Researcher: The target is ferrous iron transport protein A from the Bacteroidota/Chlorobiota group: MEKRTLDNAKKGRYITILGLPQGMVKVQMIRLGISEGDRIFCLERLPGGTVVIQKNRQEIAMGYELARQILISEDL

The starting nanobody, numbered sequentially along its chain, is: QVQLVESGGGLVQAGGSLRLSCAASGRTSSIDITGWFRQAPGKERESVAAIRLSSGTAHYADSVKGRFTISRDNSKNTVYLQMNSLKPEDTAVYYCAALPRYGDIYIYIKLYWGQGTQVTVSS

The two are predicted to dock like this:
Amino acid sequence: MEKRTLDNAKKGRYITILGLPQGMVKVQMIRLGISEGDRIFCLERLPGGTVVIQKNRQEIAMGYELARQILISEDL
Amino acid sequence: QVQLVESGGGLVQAGGSLRLSCAASGRTSSIDITGWFRQAPGKERESVAAIRLSSGTAHYADSVKGRFTISRDNSKNTVYLQMNSLKPEDTAVYYCAALPRYGDIYIYIKLYWGQGTQVTVSS
Repeated sequence: MEKRTLDNAKKGRYITILGLPQGMVKVQMIRLGISEGDRIFCLERLPGGTVVIQKNRQEIAMGYELARQILISEDL
Repeated sequence: QVQLVESGGGLVQAGGSLRLSCAASGRTSSIDITGWFRQAPGKERESVAAIRLSSGTAHYADSVKGRFTISRDNSKNTVYLQMNSLKPEDTAVYYCAALPRYGDIYIYIKLYWGQGTQVTVSS
């Protein structure tokens, strides 16, 4: 598996979350239904590093500052 | 709930210019990022430009860098895309999208999309 951060995820690919940053951000993501080990779809990318993911028909976007802290693996 | 309406599309000769507008209405106070996307027939939608409304900080796809400028007028809840030096390859339906904040961290829980405006660049 190739290790990357979420800001580098490719549109149209599934990824698995390997690591969330510690603290309040992790708590907020878990409350939104996003946990380590989850397989999620990279729906869109904006210039500047904002990434839109989709899980269970819920769309969640993360700005570059957060996305660069989230470890992922890409499905092949 | 947010509604987005794009306008300003049309037919233009290569080398020409167009200015697109994305007007937001509804609960607009939470919108932090607005972006432009485009989709040509038979191709996947691609991102073009994005702007953070609070700072005006803008970013661009490589394919439009130096030719397109994204800007905002927060008093009108409107974001613009100035498109200069247009090429036939820029022909597409252009969509704007808005990302409202979720709290004070860089999480946005829903995108709102406009209906699109056609841009056609003739050679």

Modeller: All structures and outcomes here come from computation, and none from experimental measurement.

Researcher: What does A50->K do in the binder's CDR2?

Modeller: It ranks lower than the starting design, which stays the reference. A50 rests against target L46. Lysine keeps that contact and adds hydrogen bonds to target T50 and the P47 backbone, but binder R52 loses its salt bridge to target E65, and binder L99 leaves L46. Fitting in a long, charged side chain may cost more than the new bonds return.

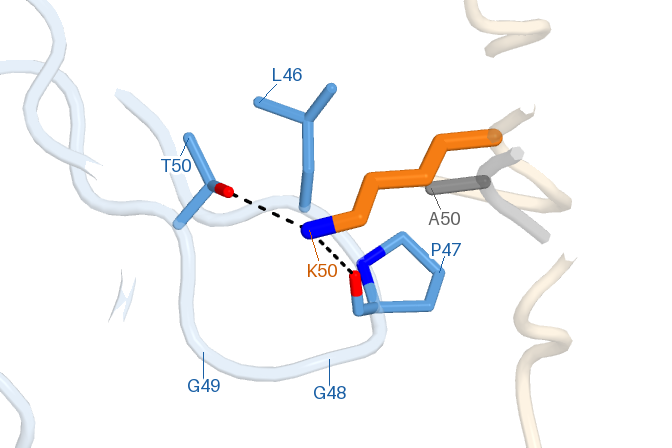
A50->K is shown near target L46, P47 and T50, with the old side chain gray, the new one orange and target residues blue. These views use one predicted model apiece and draw its polar contacts as dashes; only those that persist from model to model count as bonds in the text.

Researcher: And I107->K, in CDR3?

Modeller: That scores below the reference. Isoleucine lies against target L32 and L66, both in helices, whereas lysine only grazes L32. The backbone hydrogen bond from binder Y106 to target G63 also goes, as does the binder's R52 salt bridge. This nonpolar patch probably has little to offer a charged group.

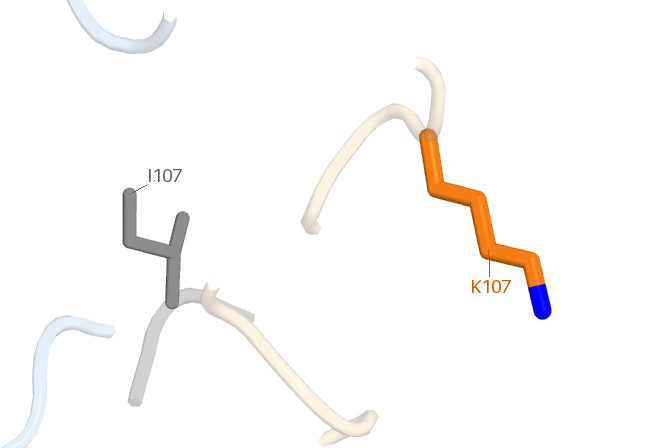
I107->K is shown with the old binder laid onto the new pose and no target residue near enough to draw.

Researcher: How about T34->V/Y106->D?

Modeller: The pair ranks higher and becomes the reference. Position 34, in CDR1, has no steady target contact either way. Aspartate at 106 keeps the backbone bond to target G63 and sits against that glycine, where tyrosine leans on target E65. Binder K110 gains a backbone bond to target E59, although the binder's R52 salt bridge and L99's contact with target L46 are lost. CDR3 may lie better along the target strand, but neither swap can be credited alone.

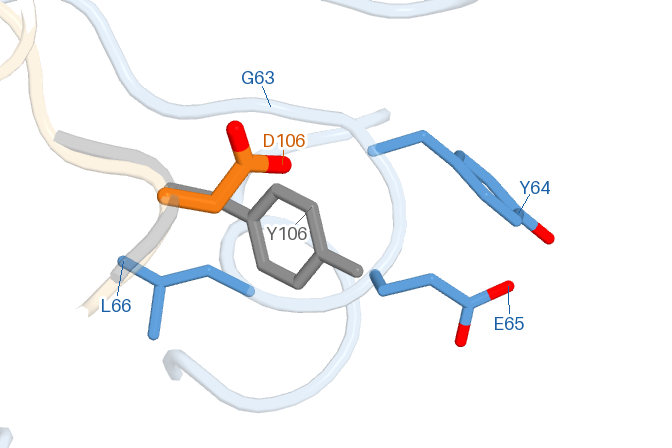
Y106->D is shown beside target G63, Y64, E65 and L66.

Researcher: What comes of D106->I/L111->D?

Modeller: It scores far below the reference. There, binder D106 meets target G63 and binder L111 covers target V52. The variant has no reliable placement, so its contacts are unknown. A carboxylate facing a nonpolar valine is a plausible cause, though the swap at 106 may contribute.

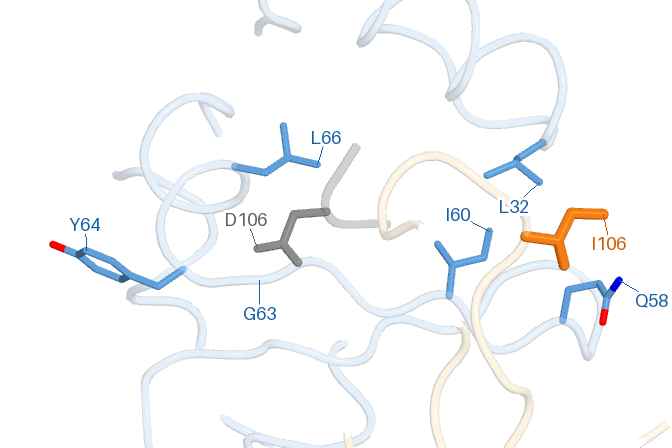
D106->I is shown near target G63, Y64 and L66, with the variant laid onto the earlier design's pose.

Researcher: What about Y102->M/Y108->F, both in CDR3?

Modeller: They rank about level with the reference, which stays. Methionine still touches target Q28 and L32, without tyrosine's hydrogen bond to Q28. Phenylalanine keeps both the packing and the backbone bond with target A61. This suggests that neither hydroxyl is essential.

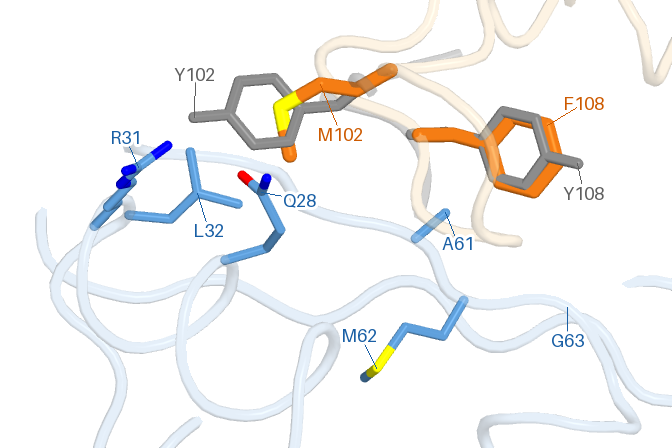
Y102->M/Y108->F is shown with target Q28, L32 and A61.

Researcher: And D106->F/Y108->L?

Modeller: This trial ranks far lower. The old residues hydrogen-bond through their backbones to target G63 and A61, and the variant cannot be placed with confidence. Side chains influence how a backbone lies, so the swaps may disturb that pairing, but their separate effects are unknown.

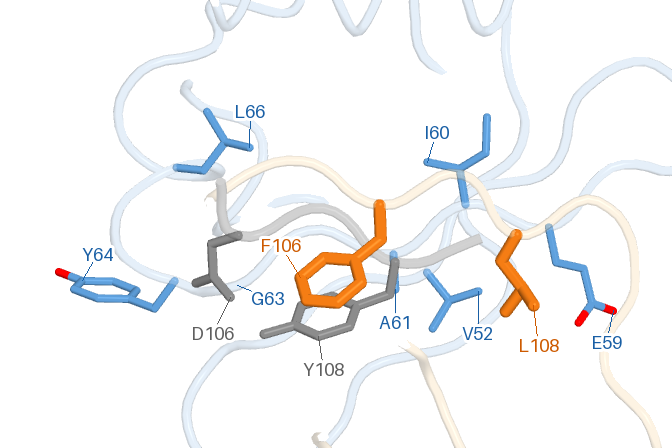
D106->F/Y108->L is overlaid on the earlier design's pose, near target V52, A61 and G63.

Researcher: What happens with I105->G/I109->G?

Modeller: It scores above the reference, and both glycines carry forward. Binder I105 contacts target V25 and Q28, and I109 contacts target L32. Afterwards G105 only brushes target V25 and L66, and G109 the target strand from E59 to A61. Binder D106 gains a hydrogen bond to the target E65 backbone, while K110 loses its bond to target E59. Glycine's flexibility may let CDR3 settle in a way that outweighs the lost packing.

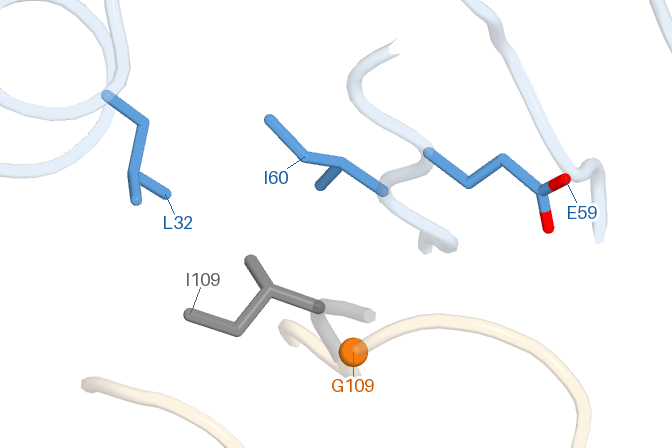
I109->G is shown with target L32, E59 and I60.

Researcher: Where does G35->Y/D106->G land?

Modeller: It ranks far lower than the new reference. G35, in CDR1, lies just within reach of target L46, and binder D106 bonds to target G63 and E65. No dependable arrangement emerges for the variant. Tyrosine may be too bulky at 35, and another glycine beside binder G105 may leave the loop too loose.

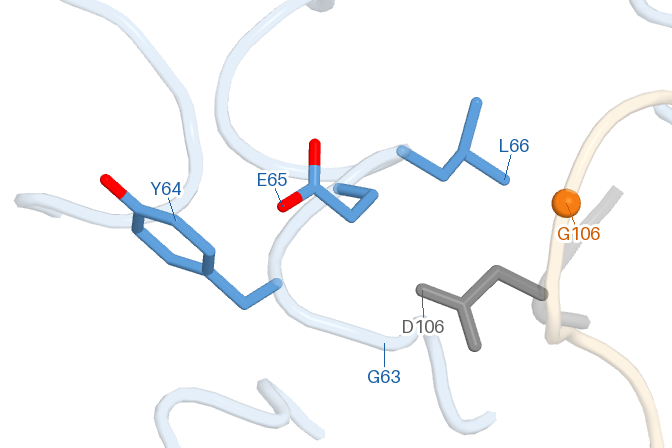
D106->G is shown next to target G63, Y64, E65 and L66.

Researcher: How does I33->G/Y102->I compare?

Modeller: It scores below the reference. Glycine removes the contact between CDR1 residue I33 and target T50, while isoleucine at 102 still meets target L32. The binder also loses L99's contact with target A61 and D106's bond to target E65. Lost support from I33 could explain this, though the trial does not isolate it.

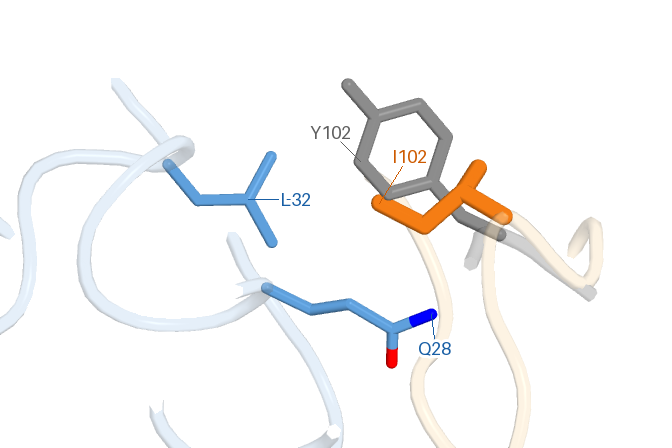
Y102->I is shown against target Q28 and L32.

Researcher: And I33->A/D104->F?

Modeller: That pair ranks far lower. In CDR3, D104 hardly reaches target Q28, whereas phenylalanine lies against target M24 and Q28 and hydrogen-bonds to Q28 through its backbone. Binder L99 also regains target L46. Yet alanine at 33, like glycine, loses target T50. That shared loss hints that I33 matters, but the contacts do not explain the size of the drop.

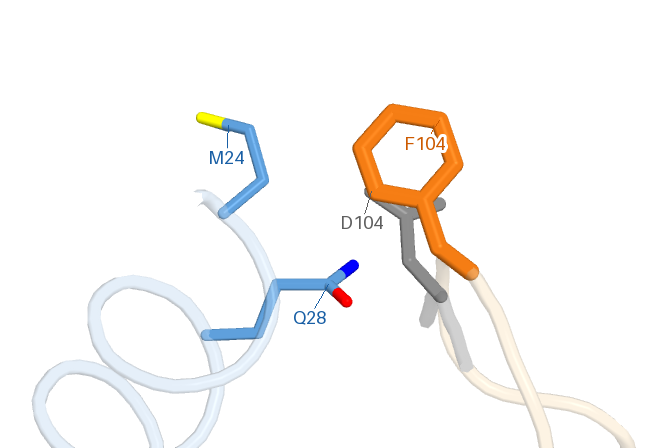
D104->F is shown with target M24 and Q28.

Researcher: What does L99->K/G105->P give?

Modeller: A design that scores far below the reference. In CDR3, L99 rests on target A61 and G105 skims target V25 and L66. How the variant would sit is uncertain. Lysine brings charge to a nonpolar contact and proline restricts a flexible backbone, so either could be responsible.

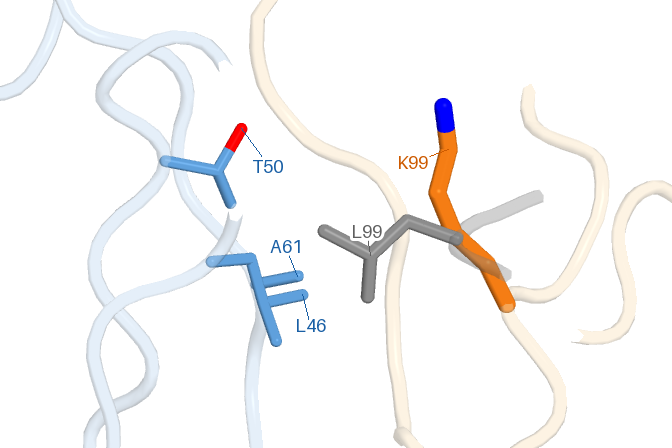
L99->K is shown near target L46, T50 and A61.

Researcher: What about A50->V/H59->Q/L99->N?

Modeller: Together they rank far lower. In the reference, binder A50 touches target L46, H59 in CDR2 covers the target's P47 and G48 loop, and L99 meets target A61. The variant has no trustworthy pose to compare. Extra bulk at 50, loss of the ring at 59 and polarity at 99 are all possible causes.

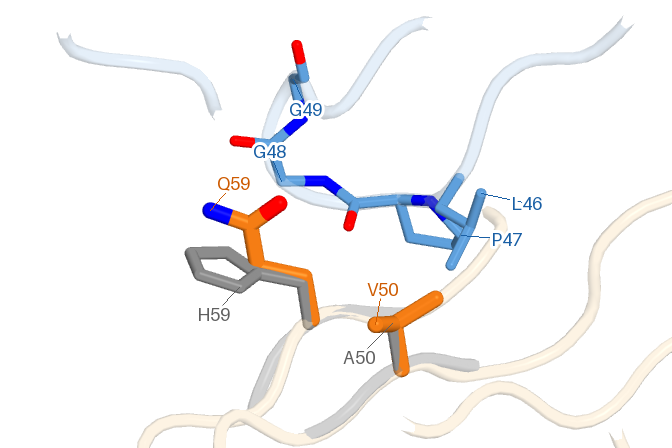
A50->V/H59->Q is shown by target L46, P47 and G48, with the variant superposed on the earlier design's pose.

Researcher: And Y102->L by itself?

Modeller: Leucine scores above tyrosine, giving a new reference. Both contact target L32, and no other contact changes to explain the gain. A smaller aliphatic side chain may simply fit that helix surface better in this design.

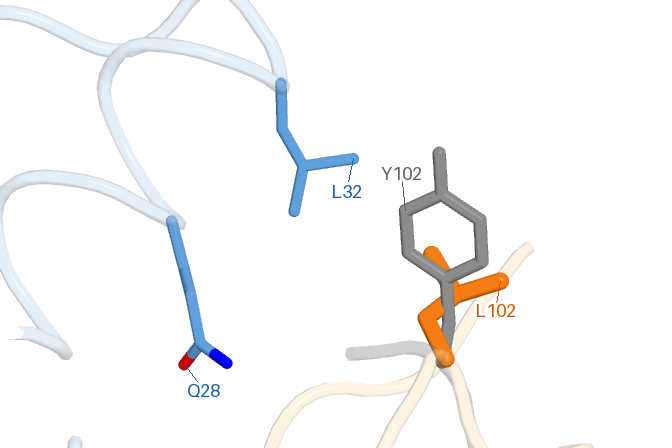
Y102->L is shown beside target Q28 and L32.

Researcher: How does G35->Y/K110->Y fare?

Modeller: It ranks far lower. Binder G35 lightly touches target L46, and K110 lies against target E59, but the variant's position is unresolved. Both trials with tyrosine at 35 end this way, which suggests crowding there. Removing the positive charge beside E59 could also matter.

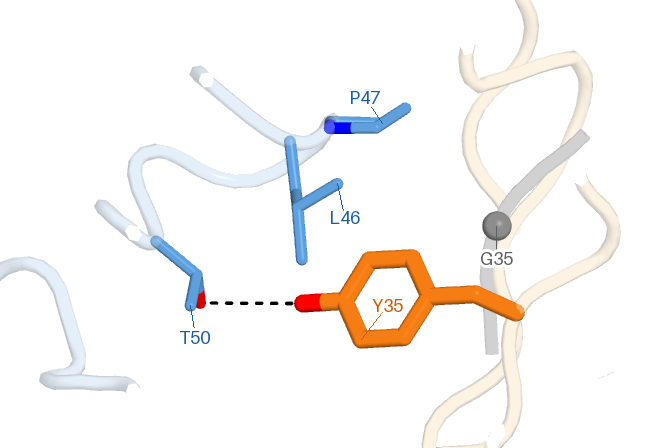
G35->Y is shown near target L46, P47 and T50.

Researcher: What does L111->V do alone?

Modeller: It scores below the reference and is dropped. Leucine, late in CDR3, spans target strand residues E44 and V52, while the shorter valine reaches only V52. Binder K110 also leaves target E59. The binder's framework R45 gains a salt bridge to target E44, apparently too little to compensate in this setting.

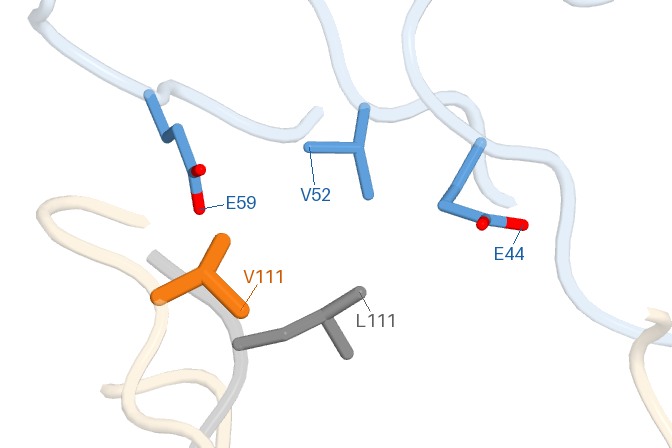
L111->V is shown with target E44, V52 and E59.

Researcher: And R101->K/L102->Y/L111->V?

Modeller: The combination ranks higher and becomes the reference. Neither residue at 101 contacts the target steadily. Tyrosine at 102 touches target Q28 as well as L32, and valine at 111 trades target E44 for E59 while keeping V52. Binder I107 gains target V25, binder R45 again bridges to target E44, and K110 again leaves target E59. Leucine wins the single comparisons at both 102 and 111, so either K101 helps indirectly or the swaps depend on one another.

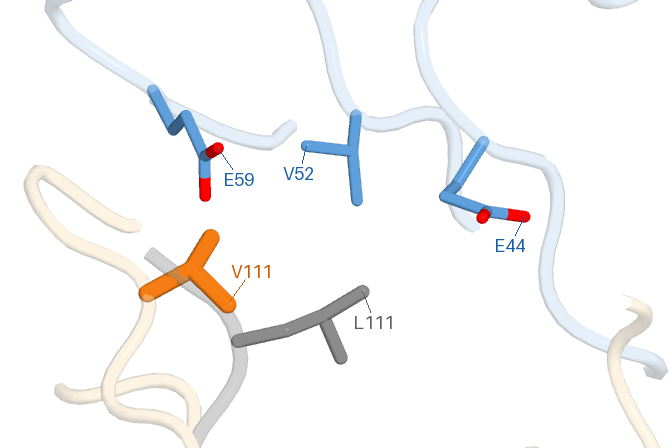
L111->V is shown among target E44, V52 and E59.

Researcher: What happens with H59->R/I107->F?

Modeller: It scores far below the reference. Arginine keeps histidine's contacts with target P47 and G48. Isoleucine at 107 sits against target V25, M29 and L66; phenylalanine leaves V25, keeps the others, and adds target Q28, L32, I60 and M62. Wider contact need not mean better fit. The ring may be too large, or arginine may suit the loop poorly, and the contacts do not settle which.

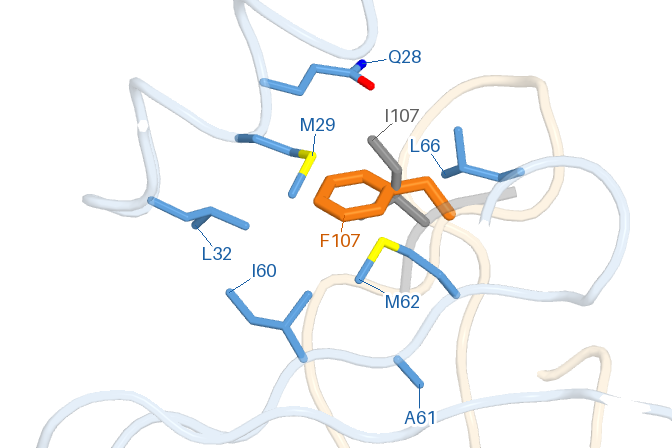
I107->F is shown amid target Q28, M29, L32, I60, M62 and L66.

Researcher: Which design is best overall?

Modeller: The one carrying T34->V/R101->K/I105->G/Y106->D/I109->G/L111->V. It ranks far higher than the start, and its predicted interface is confident. Its sequence is: QVQLVESGGGLVQAGGSLRLSCAASGRTSSIDIVGWFRQAPGKERESVAAIRLSSGTAHYADSVKGRFTISRDNSKNTVYLQMNSLKPEDTAVYYCAALPKYGDGDIYGKVYWGQGTQVTVSS

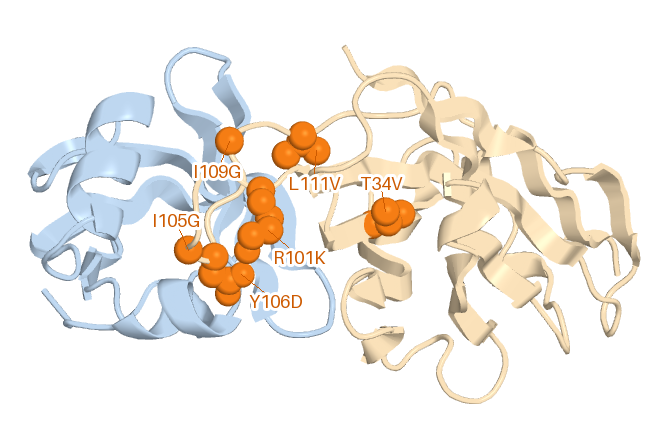
The whole final complex is shown with the target pale blue, the binder pale orange and side chains that differ from the start as orange spheres.

Researcher: So what does this target want from a binder?

Modeller: The predictions favor a CDR3 that pairs backbone to backbone with target G63 and A61, here through binder D106 and an aromatic residue at 108. Between them, a medium-sized nonpolar I107 meets the target helices at V25, M29 and L66. Leucine or tyrosine at 102 covers target L32, and leucine or valine at 111 covers target V52, with the choice apparently depending on the other swaps. Glycines at 105 and 109 are favored as a pair.

Along the target's stretch from E44 to T50, the favored binder keeps nonpolar I33 and F37, small G35 and A50, and H59, with L99 against target A61. Its framework adds polar links that no swap tests directly: binder R45 to target K11 and E44, binder S47 to the backbone of target R45, and binder W113 to target E59.

The predictions disfavor lysine at binder positions 50 and 107. With less certainty, because the swaps come in combinations, they also argue against shrinking 33, adding bulk at 35 or 107, placing polar or charged residues at 99 or 111, and replacing D106 with isoleucine, phenylalanine or glycine.